# Nanobody mutations against a HipA N-terminal domain-containing protein

Target, a HipA N-terminal domain-containing protein from Actinomycetes: MTRTLLVHLEGVLAGTLSMSSGGTLSFEYDEDYRSGPDPTPLSLSMPLATRRHKQRAVLPFVQGLLPDNVQALEAMARTFQVSARSPFALLEHIGHDVAGALQLVRPGEPSEDAAADRSSR

Starting nanobody, numbered sequentially along the chain: QVQLQESGGGLVQPGGSLRLSCAASGSFSSNAWMGWYRQAPGKQREPVAISIRSISLQYAEPVKGRFTISRDNAQNKVYLQMNSLKPEDTAVYYCWLFDISTFSESWGQGTQVTVSS

Structure prediction before any mutation:
Amino acid sequence: MTRTLLVHLEGVLAGTLSMSSGGTLSFEYDEDYRSGPDPTPLSLSMPLATRRHKQRAVLPFVQGLLPDNVQALEAMARTFQVSARSPFALLEHIGHDVAGALQLVRPGEPSEDAAADRSSR
Amino acid sequence: QVQLQESGGGLVQPGGSLRLSCAASGSFSSNAWMGWYRQAPGKQREPVAISIRSISLQYAEPVKGRFTISRDNAQNKVYLQMNSLKPEDTAVYYCWLFDISTFSESWGQGTQVTVSS
């Protein structure tokens, strides 16, 4: 069954990242995002002129959101009880903590932590 | 370099409660993840409850509904409230910090929790 993550840039839905049951990644830009004012591509390997991107373009983008450090990947995989060989599975758990202004969230989950702070007791 | 200091472990009867506390000091990012692992004798260290910044709290299945993790970011502390304790919860509990900016792990020395009649 295909699994999906909604990709937001600075709070705006930019597109959908998908993984097939066989583990193949794809990404589709949101049309309103592509045709909106002053859009920014999420990656140089995924130009806005192309709405849908397949494994070859998407995998480097997804891997760039994760650490290169093997020990860090293993710590994440251990903590979340997922395979370190599945970037998608890791992002299902850490998508709010990836680089910069990007957030990757499961459909139906909040895309933003409305400053609900950690320091409440 | 990060230092983690746990407290609050001890001996408690089944059904009882304990609250673990961990103070973090040293140099680490404000986005660091904090949480608790445990290790029972003869078993591997396993995650118990993880606070992913302010966004996500994740619990191991055996503790869901019984344990609650919370953070005090102003004091760099994390807590684990353990209710309805069972003998199976007997373990050394370790405070854990993962600095996402440097991808480094830090561990406390551990605090013993023993649940016994």

All structures and binding outcomes here are computed predictions, not measurements.

## I52E

Does predicted binding go up, go down or stay flat with I52E?

Result: Down. In CDR2, binder I52 rests against target F80, and glutamate leaves no reliable pose, probably because charge suits that aromatic surface poorly. The starting design remains the reference, the best design so far.

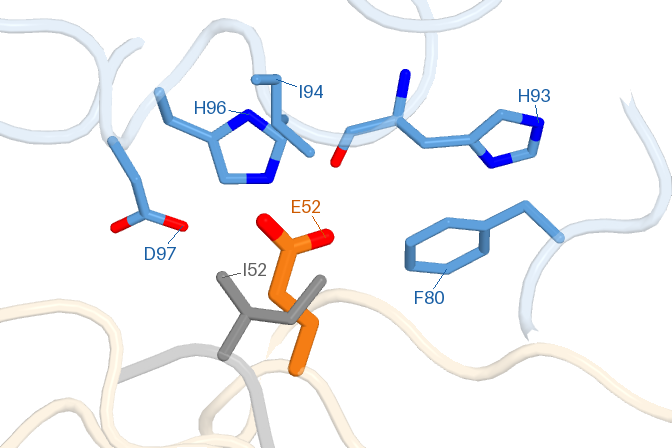
I52E beside target F80 and H93, with the old side chain gray, the new one orange and target residues blue. These views use one predicted model apiece and draw its polar contacts as dashes; the description keeps to bonds found in a majority of the models.

## I100L

How would you characterise the effect of I100L?

Result: Neutral; predicted binding is about the same. Binder I100, in CDR3, has no stable contact, and leucine only grazes target M76. Binder Q58 gains packing against target H93, without evident benefit. The mutation is not kept.

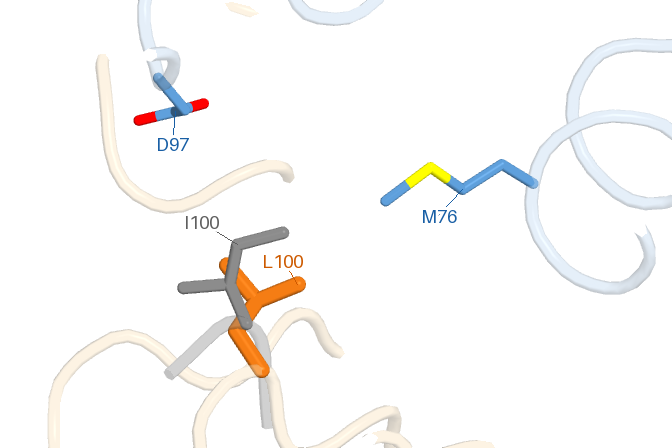
I100L with target M76 and D97.

## R53L

Could R53L weaken the interaction?

Result: Yes, it is predicted to weaken it greatly. Binder R53, in CDR2, forms a salt bridge with target D97. Leucine cannot, and the variant's placement becomes uncertain, suggesting that this charge pair anchors the loop.

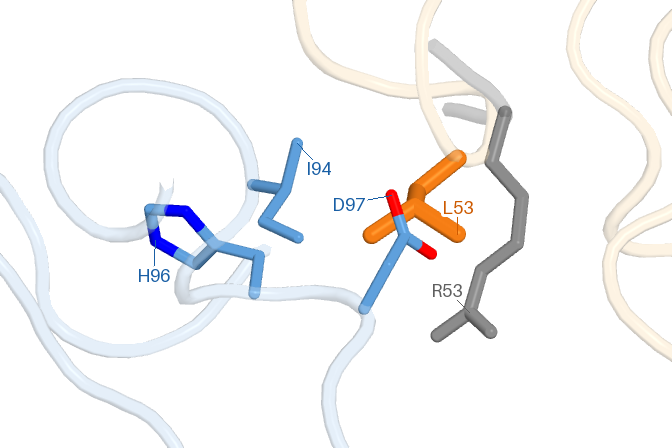
R53L overlaid on the reference pose, with target I94, H96 and D97.

## I100W

Does I100W make a better or a worse binder?

Result: A worse one, by prediction. Binder I100 has no steady contact to lose, yet tryptophan yields no dependable pose. Its large ring may be hard to accommodate here.

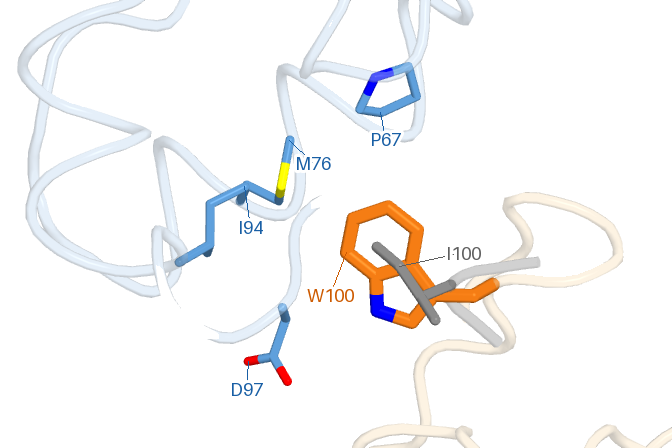
I100W among target P67, M76, I94 and D97.

## S54Y

Is S54Y worth synthesizing for tighter binding?

Result: Probably not; predicted binding looks unchanged. Binder S54, in CDR2, brushes target R118, while tyrosine lies against target S119. Contact so near the end of the target chain may count for little.

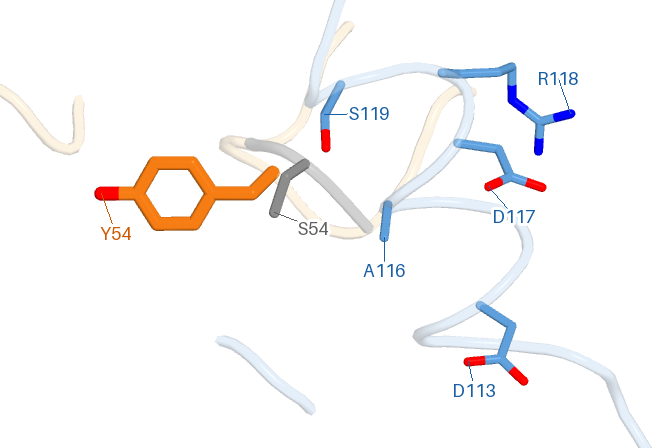
S54Y near target D117, R118 and S119.

## S54D

Will S54D let the binder engage more strongly?

Result: No, about as strongly in the model. Aspartate gives up the faint contact with target R118 and forms no lasting salt bridge, again suggesting a peripheral position. The reference keeps serine.

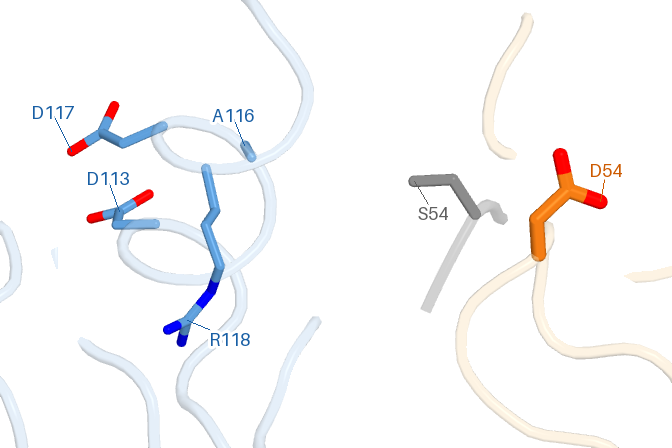
S54D near target D113, D117 and R118.

## F98T

Up, down or flat: how does F98T affect binding?

Result: Predicted binding goes sharply down. Binder F98, in CDR3, covers target A72, A75 and M76. Small, polar threonine probably cannot span this nonpolar helical patch, and no convincing pose emerges.

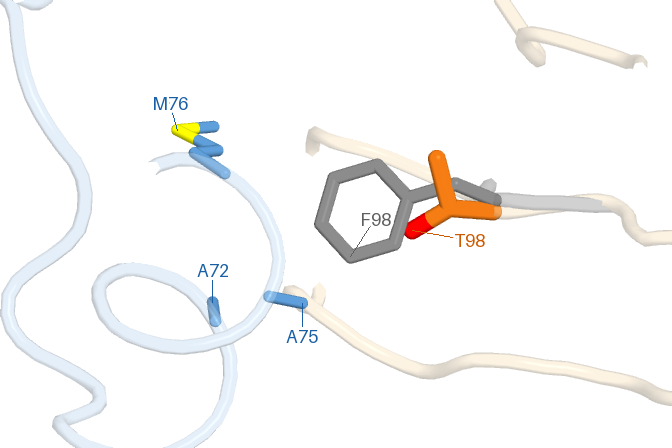
F98T overlaid on the reference pose, with target A72, A75 and M76.

## Q58Y

What effect does Q58Y have on binding?

Result: Unfavourable; predicted binding suffers badly. Binder Q58, in CDR2, touches target F80 and hydrogen-bonds to target H93. With tyrosine the complex is poorly defined, perhaps because the rigid ring cannot fit where glutamine does.

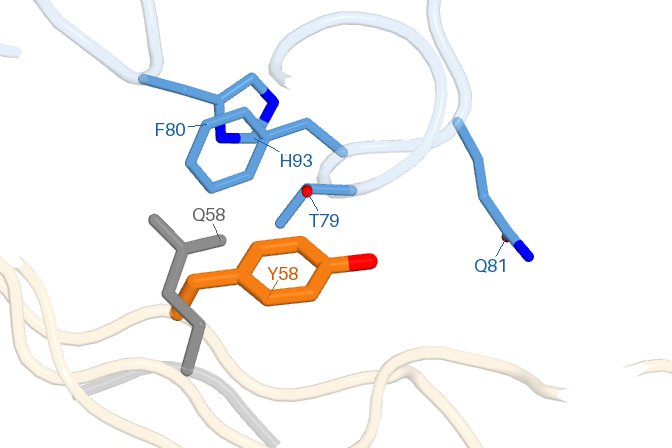
Q58Y with target T79, F80, Q81 and H93.

## F103W

Could F103W weaken the interaction?

Result: Unlikely; it is predicted to strengthen it. At this CDR3 position, tryptophan retains phenylalanine's contacts with target P67 and A72, while binder I100 gains packing against target D97. The broader ring may seat the loop better. This variant becomes the reference.

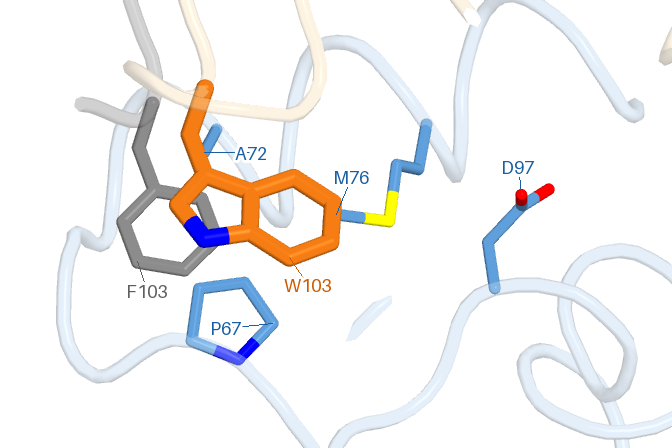
F103W with target P67, A72, M76 and D97.

## E105P

Is the binder better or worse with E105P?

Result: Much worse, as modelled. Binder E105, in CDR3, lies against target A75 and forms a salt bridge with target R78. Proline removes the charge and constrains the backbone, and either could explain the lack of a reliable pose.

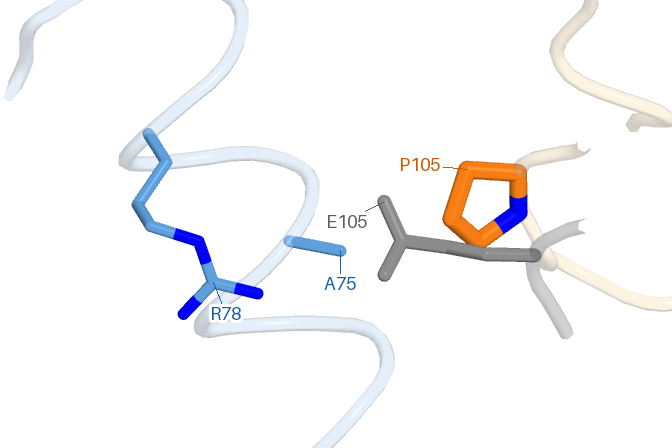
E105P beside target A75 and R78.

## E105Y

If tighter binding is the goal, is E105Y worth making?

Result: No, it is expected to bind far worse. Tyrosine also forfeits the salt bridge to target R78 and leaves the pose uncertain. Since it lacks proline's backbone constraint, lost charge is the simplest shared explanation.

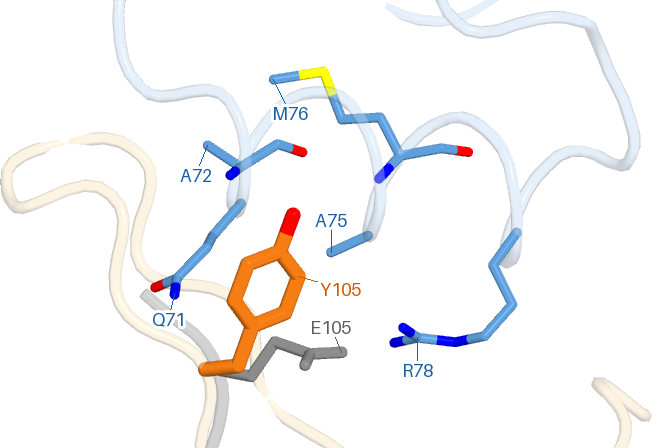
E105Y overlaid on the reference pose, with target A72, A75 and R78.

## W96V

Will W96V give a stronger hold on the target?

Result: No, the predicted hold is far weaker. Binder W96, at the base of CDR3, presses against target T79. Valine is probably too short to fill that space, and the variant has no well-defined placement.

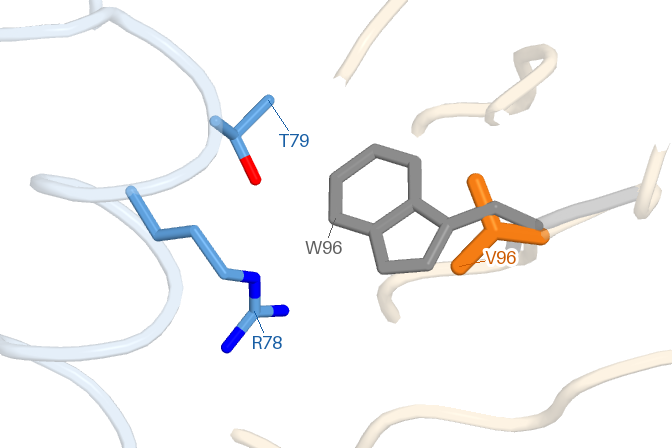
W96V overlaid on the reference pose, with target R78 and T79.

## W33M

Does W33M send binding up, send it down or leave it flat?

Result: Up, in the prediction. In the reference, binder W33 of CDR1 contacts target M76, F80, I94 and D97, hydrogen-bonding to the last. Methionine keeps only F80.

Elsewhere, binder F98 gains packing against target A75, as does binder W103 against target I94. Binder R53 loses a hydrogen bond to the backbone of target H96, and binder E105 loses contact with target A75. Flexible methionine may let its neighbours settle, though the contacts alone do not explain the gain. W33M/F103W becomes the reference.

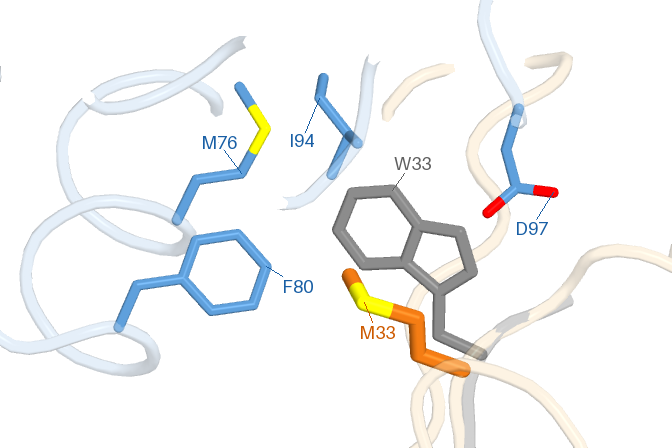
W33M with target M76, F80, I94 and D97.

## I100L on W33M/F103W

How would you characterise I100L in this setting?

Result: Favourable; predicted binding improves. Isoleucine and leucine both meet target I94 and D97, so no new partner accounts for it. With position 100 now engaged, leucine's different branching may matter as it did not in the starting design. W33M/I100L/F103W becomes the reference.

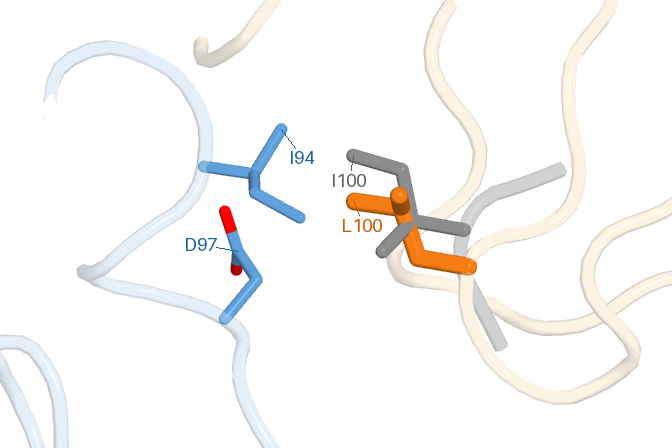
I100L with target I94 and D97.

## W103K

Might W103K weaken binding?

Result: Yes, a large loss is predicted. Binder W103 now nestles against target P67, M76 and I94. Lysine gives no trustworthy pose, plausibly because it replaces a broad ring with a charged chain in nonpolar surroundings.

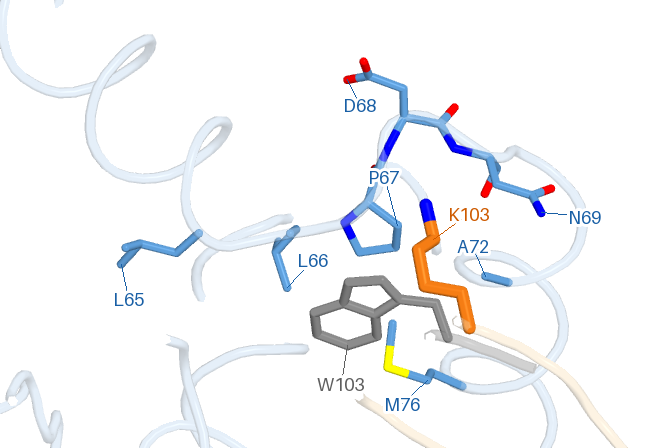
W103K overlaid on the reference pose, with target P67, A72 and M76.

## Q58E

Does Q58E turn this into a better or a worse binder?

Result: Neither; predicted binding stays comparable. Binder Q58 now hydrogen-bonds to the backbone of target T79 and touches target F80. Similarly sized glutamate keeps F80 but exchanges T79 for packing and a hydrogen bond with target H93, apparently an even trade. The reference keeps glutamine.

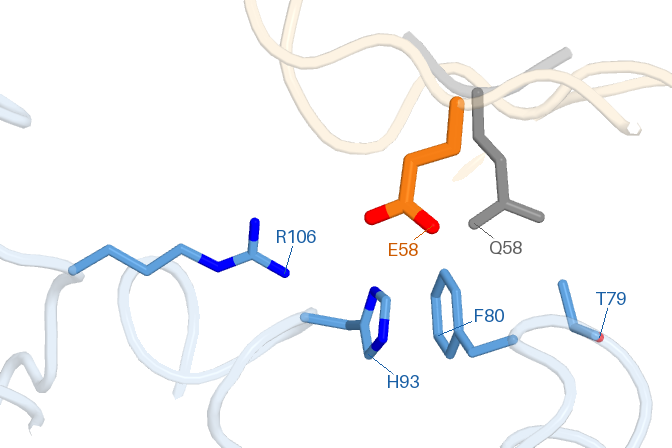
Q58E with target T79, F80 and H93.

## L100F

Is L100F worth synthesizing to tighten binding?

Result: Probably not; computed binding looks unchanged. Phenylalanine meets target I94 and D97 just as leucine does, and a new hydrogen bond from binder N31 to target D97 brings no clear advantage. Leucine stays.

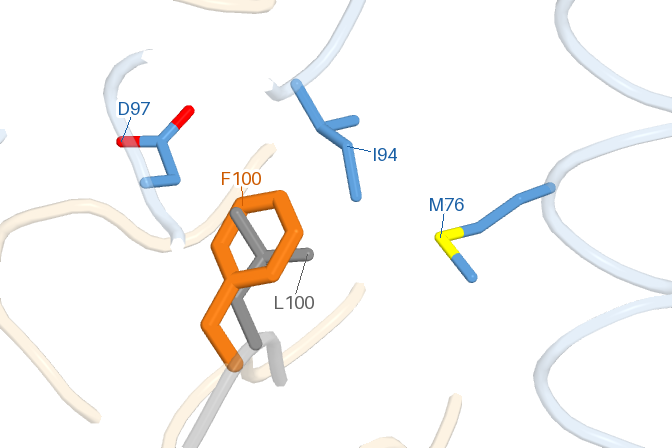
L100F with target M76, I94 and D97.

## W33M/I100L/F103W

The best design overall carries W33M/I100L/F103W and is predicted, with a confidently modelled interface, to bind far better than the start.

Final sequence: QVQLQESGGGLVQPGGSLRLSCAASGSFSSNAMMGWYRQAPGKQREPVAISIRSISLQYAEPVKGRFTISRDNAQNKVYLQMNSLKPEDTAVYYCWLFDLSTWSESWGQGTQVTVSS

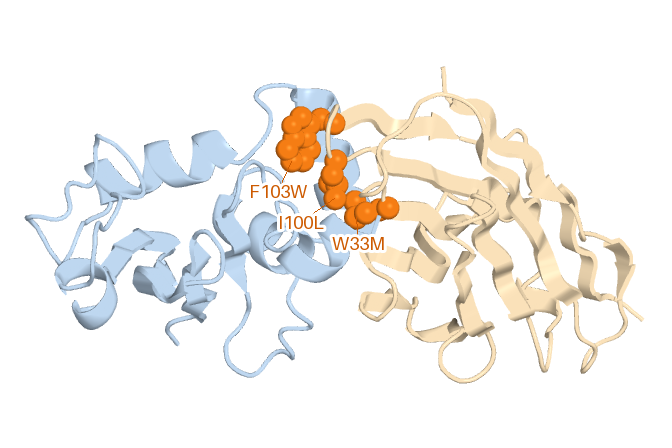
The whole final complex, with the target pale blue, the binder pale orange and the W33M/I100L/F103W side chains as orange spheres.

## What this target wants from a binder

The predictions favor large aromatic side chains in CDR3: binder W96 against target T79, binder F98 over target A72, A75 and M76, and binder W103 against target P67, M76 and I94. They also favor two salt bridges, from binder R53 to target D97 and from binder E105 to target R78. Binder Y37, P47 and I50 also contact target T79, but their importance is untested.

Around target F80, the models prefer nonpolar binder residues M33 and I52, with glutamine or glutamate at 58. Bigger is not always better: methionine outperforms tryptophan at binder position 33. Leucine or phenylalanine suits position 100 once W33M/F103W is present, while position 54 appears tolerant.

For predicted binding, avoid breaking either salt bridge, shrinking binder W96 or F98, introducing charge as in I52E or W103K, and adding bulk as in Q58Y or, at least in the starting design, I100W.